The starting design was a 65-residue minibinder that rested two of its helices against ribose 5-phosphate isomerase B from Treponema. All structures and binding effects described here were computed, and none was measured.

Target sequence: MKIGFGSDHSGVALKHILMEHVRNKGYECVDYGAADSKVPANYAEFGLKVAEAIKSQEVEKGVMVCGSGVGISLAANKVPGVRAAACSEPCTAKLAVEHSDINAVAMGVCIVGPEEAKMIVDAFLDARFEGGVYTERVDTLSAIERKYGK

Starting binder sequence: GEIDEARDLFEKIKEDEKFKEDGEYGLELIEDYESQENEYLKEEYYFIVYSFYELAKRIYERINS

Co-folded model of the target and the binder:
């Protein structure tokens, strides 16, 4: 039960707060960077690192942070088998797991503070995929990926 | 200026047992802003501090309610 973490430079502080929170919930955490908030860091690089860690099964799920959460989730979604959602409140994270079987969540330092960020991550980690009719919908996402060679 | 006001607010929030971490986070954001030598990053961090300062005003109101 390893959770991978990634951010651009702006997300370093919040990422570390979330890592401590998730570690206290009993998970192992792996930090893929960025390491230094003072060094410009491309969100795409770190979204990729988290997504590759999920694909290789080094980690089971990913938590990502950038300015809005959108860019890092877009990068992660380029990796086949990764389903990332940018969430700004816990309900979206819960439903994204239950209905779309996301394996990565992203959020923005310009949008949420630590309290909301922890609730988003809790909802993401605590929810379970519902299966049933939603399996066919997730399979459609996979088919789209295969069609375009991603 | 607005950074000084934000710092004052985050210091007050940091004293609250329930919201101490939010206050500490806000102060860390200000440190990131003040330590930036890159002008583009400095503008980005100013916006991040301001964004969280606006959220933090709501936290402070709850402390005083």
């Amino acid at each position: 039960m390893k959770i991978g973490f990634g951010s651009d430079h702006s997300g370093v502080a919040l990422k570390h707060i979330l890592m401590e929170h998730v570690r206290n919930k009993g998970y192992e955490c792996v930090d893929y960077g960025a390491a230094d908030s003072k060094v410009p860091a491309n969100y795409a690089e770190f979204g990729l690192k988290v997504a590759e860690a999920i694909k290789s099964q080094e980690v089971e799920k990913g938590v990502m942070v950038c300015g809005s959460g959108v860019g890092i989730s877009l990068a992660a979604n380029k990796v086949p088998g990764v389903r990332a959602a940018a969430c700004s409140e816990p309900c979206t994270a819960k439903l994204a797991v239950e209905h779309s079987d996301i394996n990565a969540v992203a959020m923005g330092v310009c949008i949420v503070g630590p309290e909301e960020a922890k609730m988003i991550v809790d909802a993401f980690l605590d929810a379970r995929f519902e299966g049933g009719v939603y399996t066919e919908r997730v399979d459609t996402l996979s088919a789209i990926e295969r069609k375009y060679g991603k | 200026g607005e950074i000084d006001e934000a710092r004052d607010l985050f210091e007050k929030i940091k004293e609250d047992e329930k919201f101490k971490e939010d206050g500490e986070y806000g102060l860390e954001l200000i440190e990131d802003y003040e330590s930036q030598e890159n002008e583009y990053l400095k503008e980005e961090y100013y916006f991040i501090v301001y964004s969280f300062y606006e959220l933090a005003k709501r936290i402070y109101e709850r402390i005083n309610s």

The binder's second helix laid Tyr25 on a largely nonpolar target patch of Ala13, Leu14, Ile17 and Pro114. Nearby, binder Glu21 formed a salt bridge with target Lys118, while binder Asp22 sat close to the similarly charged target Glu115. On the third helix, Glu44 and Tyr45 hydrogen-bonded to target His9, and Phe47, Ile48, Ser51, Phe52 and Leu55 lined the target's stretch from Val109 to Pro114, most of it loop. Each variant was compared with the parent sequence, meaning the best design up to that point.

## Variant 1: I48M and L55F

The binder bearing I48M and L55F was predicted to engage the target less tightly than the parent sequence. On the third helix, Ile48 had rested against target Ser10 and Val109, and Leu55 against target Val112. Longer or bulkier side chains may have fitted poorly, but the variant could not be placed reliably, and neither change could be blamed alone.

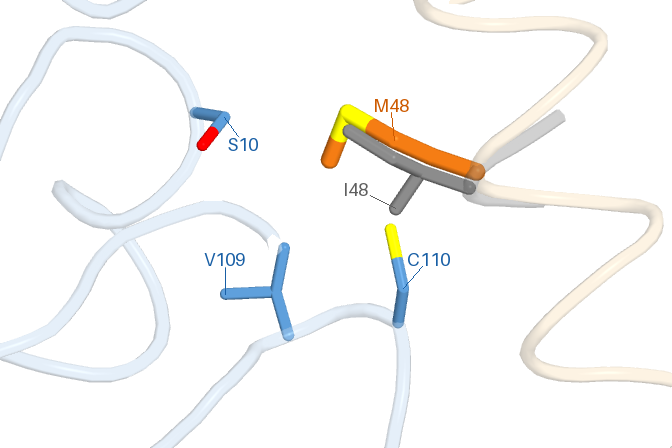
I48M is shown near target Ser10, Val109 and Cys110, with the old side chain gray, the new one orange and target residues blue. These views use one predicted model apiece and draw its polar contacts as dashes; only those that persist from model to model count as bonds in the text.

## Variant 2: Y25P and E44D

Following Y25P and E44D, the binder was expected to bind far less tightly. Tyr25 had covered the target's nonpolar patch, and Glu44 had reached target His9. Proline removes the ring and tends to disrupt a helix, while aspartate shortens the acid's reach. Either could have mattered, and no dependable model of the complex emerged to distinguish them.

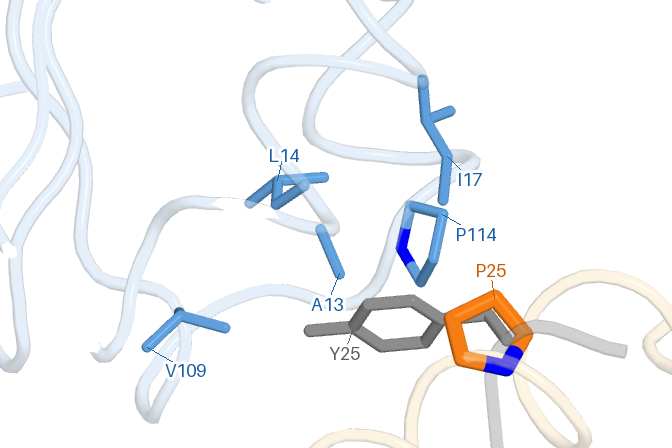
Y25P is shown with target Ala13, Leu14, Ile17, Val109 and Pro114.

## Variant 3: F52N

In this binder, F52N boosted predicted binding. On the third helix, Phe52 had leaned on target Gly113 and Pro114, whereas Asn52 hydrogen-bonded to the backbone of target Val109. Binder Asp22 also gained contact with target Pro114, and binder Leu55 with target Ile111. A small amide probably suited the loop's accessible backbone better than a ring did. F52N was carried forward.

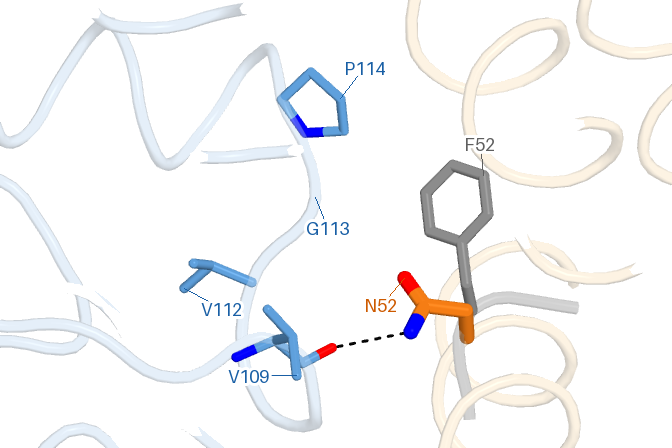
F52N is shown with target Val109, Val112, Gly113 and Pro114.

## Variant 4: E21K

As I read the prediction, E21K was a large loss for binding. Glu21, on the second helix, had touched target Pro114 and paired with target Lys118. Lys21 instead put two positive charges together, probably turning attraction into repulsion. Binder Phe19, Asp22 and Leu55 also lost packing contacts, although binder Ile48 gained one with target Ser10.

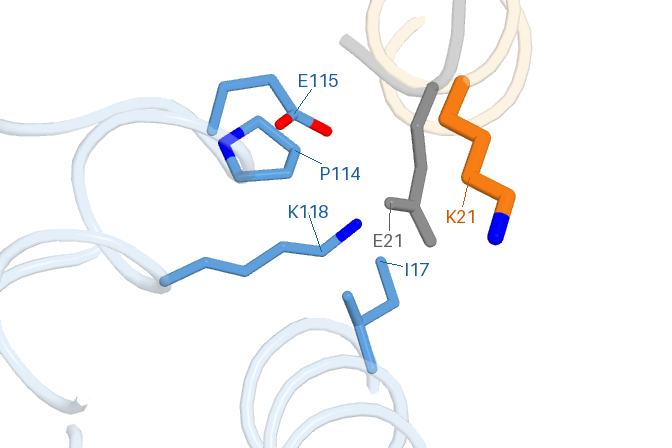
E21K is shown with target Ile17, Pro114, Glu115 and Lys118.

## Variant 5: E21F

Following E21F, computed binding was greatly reduced. Phe21 only grazed target Pro114, Glu115 and Lys118, and the salt bridge was gone, as were contacts from binder Phe19 to target Glu115 and binder Leu55 to target Ile111. Since a neutral residue also fared badly, repulsion was probably not the whole story with lysine: the acid itself seemed valuable.

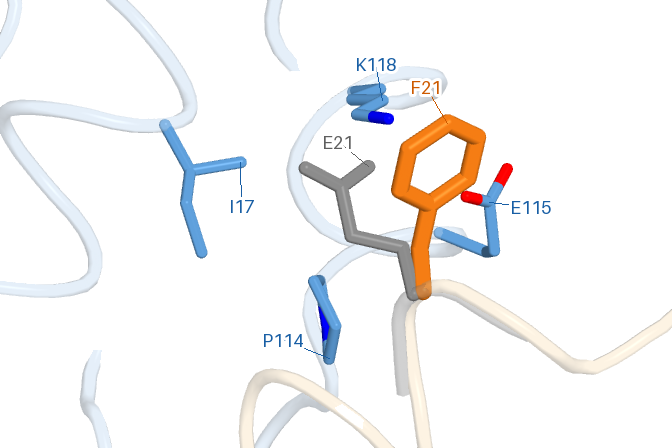
E21F is shown with target Ile17, Pro114, Glu115 and Lys118.

## Variant 6: D22Y

D22Y likely disfavored complex formation, according to the prediction. Despite their shared charge, binder Asp22 on the second helix had packed against target Glu115 and hydrogen-bonded to its backbone, besides touching target Pro114. Tyr22 lay against target Gly113 and Pro114 without that bond, and binder Leu55 left target Ile111. Relief from repulsion and a hydrogen bond between binder Asp32 and target Ser37 apparently did not compensate.

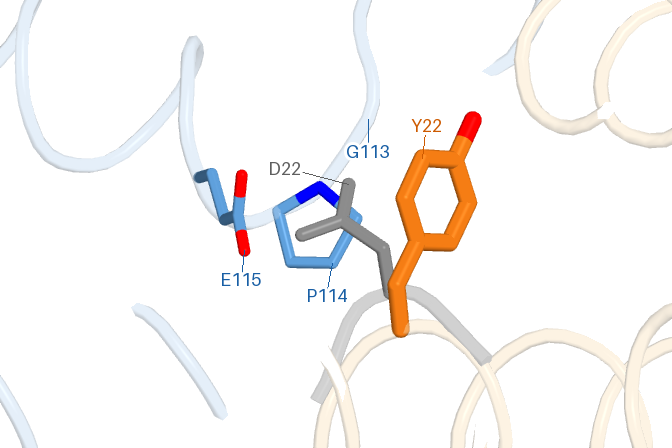
D22Y is shown with target Gly113, Pro114 and Glu115.

## Variant 7: K18R and D22F

The binder bearing K18R and D22F was modelled as holding the target less tightly than the parent sequence. In a binder loop, Arg18 only brushed target Glu115, just as Lys18 had. Phe22 kept contact with target Pro114 but lost the backbone hydrogen bond. The resemblance to D22Y suggested position 22 as the cause, though the two changes were not separated.

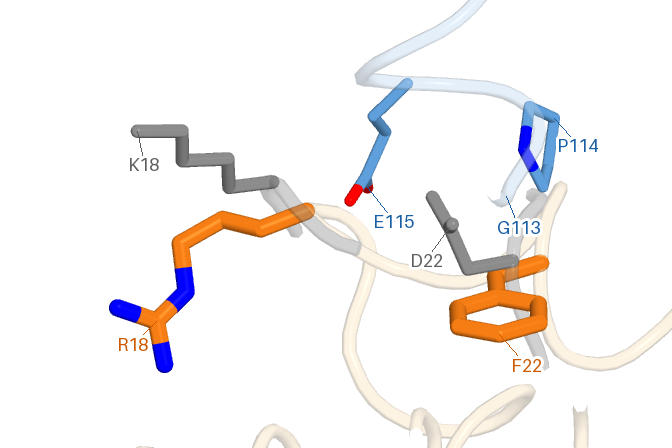
D22F and K18R are shown with target Gly113, Pro114 and Glu115.

## Variant 8: F19Y and Q36L

Following F19Y and Q36L, the binder was expected to bind more tightly. Both positions lay in binder loops. Tyr19 rested on target Glu115 as Phe19 had, while Leu36 packed against target Lys38, which Gln36 had scarcely reached. Lysine's hydrocarbon stem can make a good partner for leucine. Binder Lys18 also settled against target Glu115, although binder Tyr45 lost packing with target Ser10 and Ser37. The changes shared the credit, and both were kept.

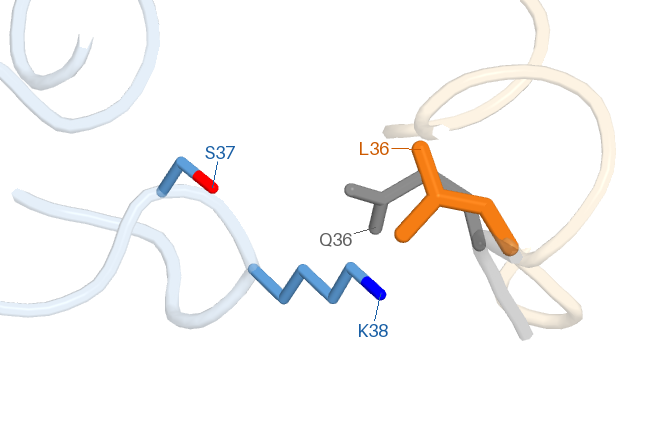
Q36L is shown with target Ser37 and Lys38.

## Variant 9: N52M

In this binder, N52M sharply reduced predicted binding. Methionine could not reproduce Asn52's hydrogen bond to the backbone of target Val109, and it only skimmed target Cys110. Further away, binder Glu44 lost its hold on target His9, and binder Glu21 came near the like charge of target Glu115. The asparagine may therefore have helped position the whole interface.

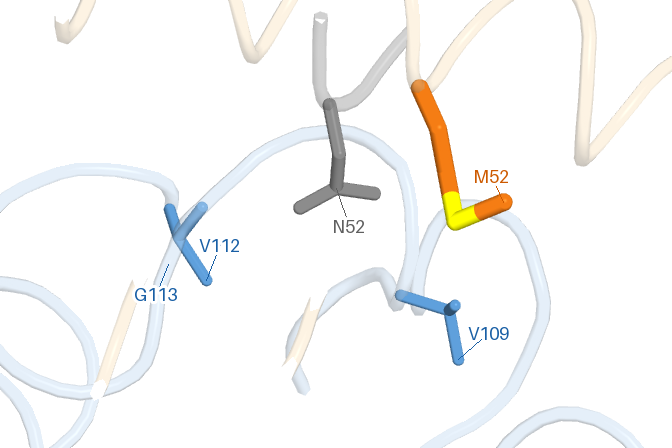
N52M is shown with target Val109, Val112 and Gly113.

## Variant 10: L55I

To my eye, the prediction made L55I a gain for binding. Both side chains packed against target Ile111 and Val112 from the third helix, so the contacts did not explain the improvement. Isoleucine branches closer to the backbone and may have fitted this hydrophobic pair more snugly. L55I joined the parent sequence.

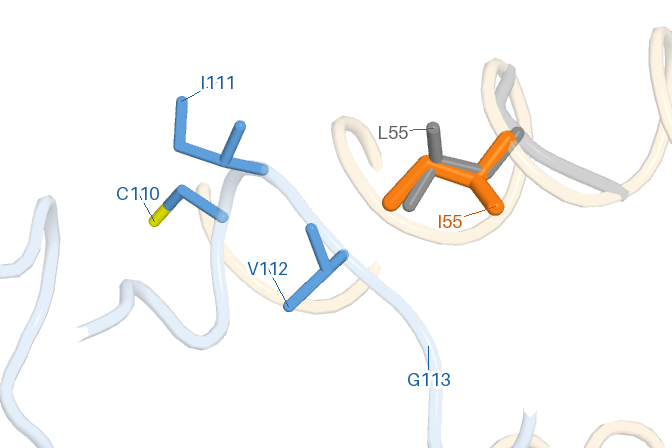
L55I is shown with target Cys110, Ile111, Val112 and Gly113.

## Variant 11: E21D and D22N

Following E21D and D22N, modelled binding was much reduced. Asp21 kept the salt bridge with target Lys118 but lost the contact Glu21 had by then made with target Ile17. Asn22 kept the bond to the backbone of target Glu115, shed the repulsion and added a hydrogen bond to target Glu116. Elsewhere, binder Lys18 and Ile55 lost packing with target Glu115 and Ile111, respectively. The shorter acid may have pulled the binder out of position, but neither change was tested alone.

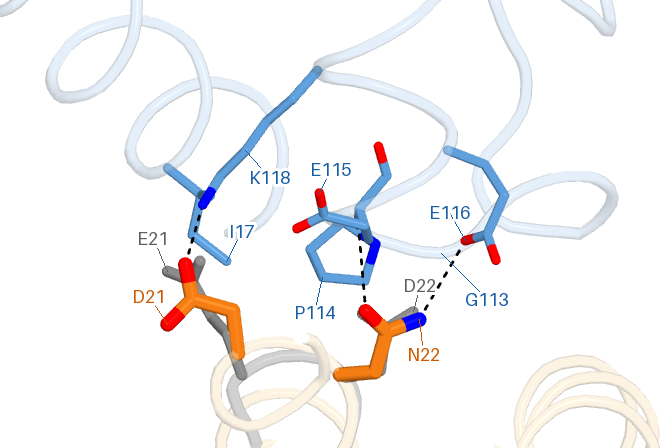
D22N and E21D are shown with target Ile17, Pro114, Glu115, Glu116 and Lys118.

## Variant 12: D22V

D22V was predicted to disfavor complex formation. Unlike Asp22, Val22 made no backbone hydrogen bond and only just reached target Glu115, and binder Lys18 and Ile55 again lost packing. A small nonpolar residue did not rescue the position, suggesting that the aromatic replacements had suffered from more than bulk.

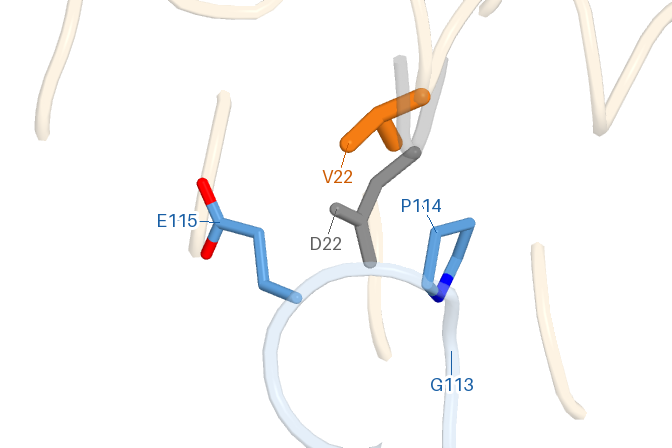
D22V is shown with target Gly113, Pro114 and Glu115.

## Variant 13: R58L

The binder bearing R58L was computed to engage the target less tightly than the parent sequence. Arg58, late in the third helix, had made only a glancing contact with target Ile111, and Leu58 made no persistent one. So small a difference hardly explained the result, though arginine's charge might have helped against the acidic target surface or within the binder.

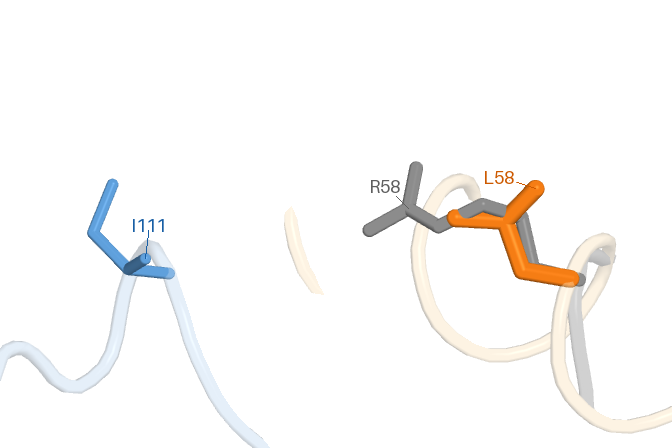
R58L is shown with target Ile111.

## Variant 14: E21Y and N52R

Following E21Y and N52R, the binder was expected to bind far less tightly. The changes removed both the acid paired with target Lys118 and the small amide bonded to the backbone of target Val109. The binder's placement was too uncertain to reveal new contacts, but the result agreed with the earlier single replacements of Glu21 and Asn52.

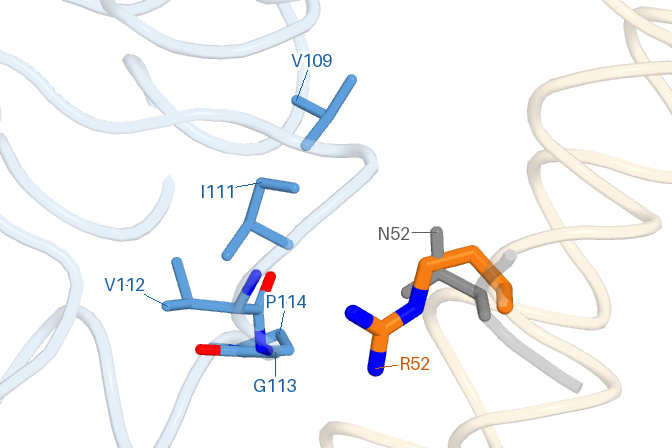
N52R is shown with target Val109, Ile111, Val112, Gly113 and Pro114.

## Variant 15: D32I

In this binder, D32I strengthened predicted binding. On the second helix, Asp32 had only grazed target Ser37 and Lys38 in the parent sequence, and Ile32 did the same, leaving the gain unexplained by contacts. Removing a charge from an acid-rich helix may have helped. D32I was retained.

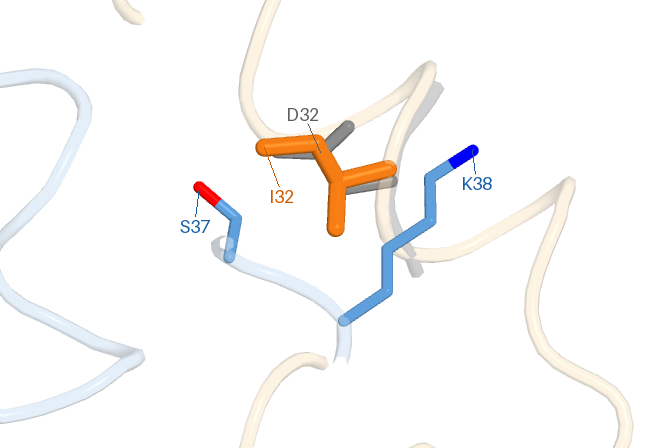
D32I is shown with target Ser37 and Lys38.

## Variant 16: F47E and S51G

I read F47E with S51G as a predicted loss for binding. Phe47 and Ser51, a turn apart on the third helix, had both pressed against target Cys110. Glu47 made no lasting contact, and Gly51 hardly reached the cysteine. Uncovering this fairly nonpolar residue probably cost binding, and glycine may also have loosened the helix, but the separate effects were unknown.

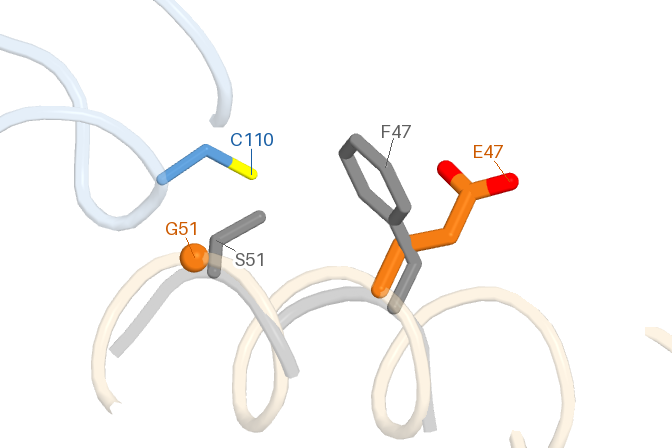
S51G and F47E are shown with target Cys110.

## Variant 17: E44P

Following E44P, predicted binding was greatly reduced. Glu44 had packed against target His9 and hydrogen-bonded to it, while Pro44 made no sustained contact. Neighboring binder Tyr45 also lost its hydrogen bonds to the backbone of target His9 and Ser37, despite added packing from binder Ile32 and Ile48. Proline probably both removed a polar anchor and distorted the third helix.

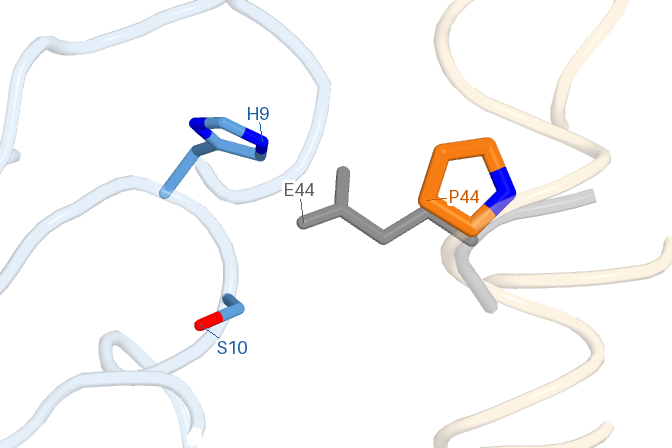
E44P is shown with target His9 and Ser10.

## Variant 18: D22P

D22P likely disfavored formation of the modelled complex. Pro22 touched target Glu115 but lacked Asp22's backbone hydrogen bond and its contact with target Pro114. Binder Glu21, Leu41 and Ile55 each lost a packing partner, though binder Ile32 gained target Ser37. As with the other replacements unable to make that bond, removing the charge was apparently a poor trade.

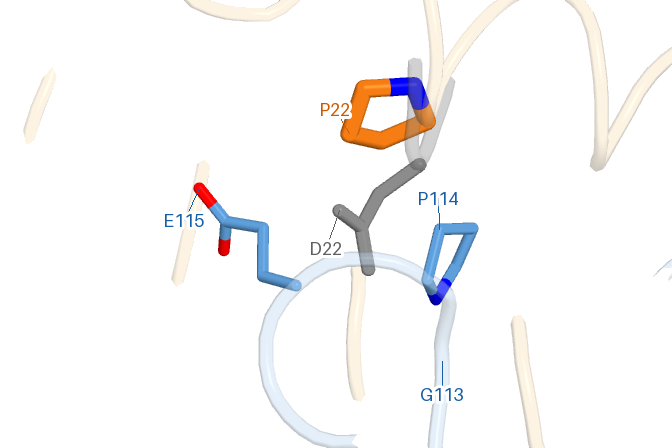
D22P is shown with target Gly113, Pro114 and Glu115.

## Variant 19: E17D

The binder bearing E17D was predicted to engage the target about as tightly as the parent sequence. Neither Glu17 nor Asp17, in a binder loop, held a stable contact with the target, so shortening the acid presumably mattered little. The change was not kept.

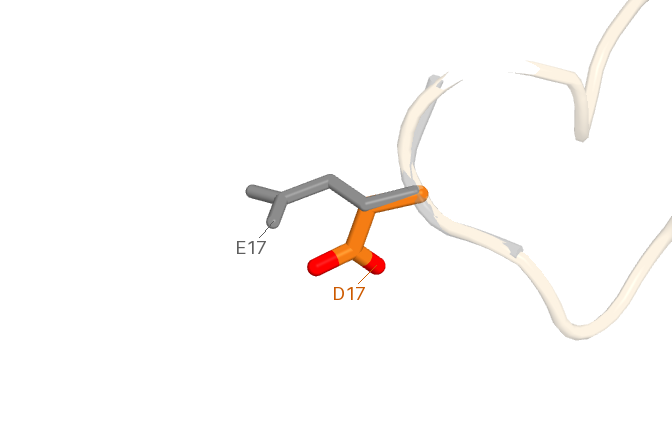
E17D is shown with no target residue close enough to be drawn.

## The best design

The best design was variant 15, which carried F19Y, D32I, Q36L, F52N and L55I. Its predicted binding was far better than that of the starting design, and its interface was modelled with confidence.

Final binder sequence: GEIDEARDLFEKIKEDEKYKEDGEYGLELIEIYESLENEYLKEEYYFIVYSNYEIAKRIYERINS

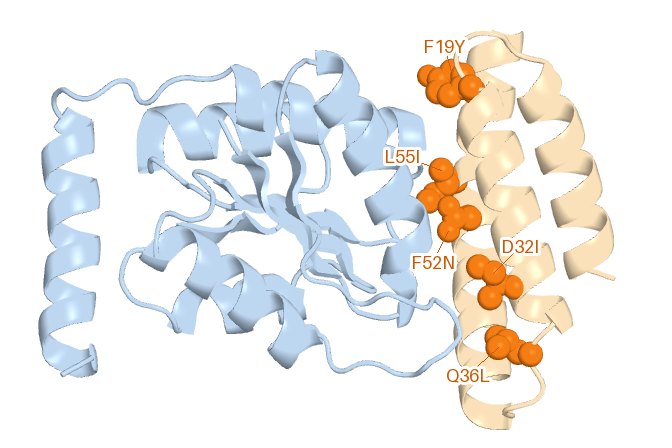
The whole final complex is shown with the target pale blue, the binder pale orange and the side chains that differ from the start as orange spheres.

## What this target wants from a binder

The predictions favored a few well-placed polar side chains: binder Glu21 paired with target Lys118, Glu44 bonded to target His9, and Asp22 and Asn52 bonded to the backbone of target Glu115 and Val109, respectively. Binder Tyr45 added backbone bonds to target His9 and Ser37, although it was never varied.

Around these, the predictions favored closely fitting nonpolar contacts, most directly binder Ile55 against target Ile111 and Val112. Binder Tyr25 covered the patch around target Leu14, Ile48 met target Val109, Phe47 and Ser51 covered target Cys110, and Leu36 met target Lys38, but these positions were only changed in pairs. Isoleucine at binder position 32 and arginine at 58 were also preferred, for less visible reasons.

The predictions argued against a positive or aromatic residue at binder position 21, large side chains at 52, aromatic or nonpolar residues at 22, and proline in the contacting helices. They also cautioned against removing an acid merely because it lay near another: Asp22 remained beside target Glu115, and every variant that replaced it was predicted to bind less well.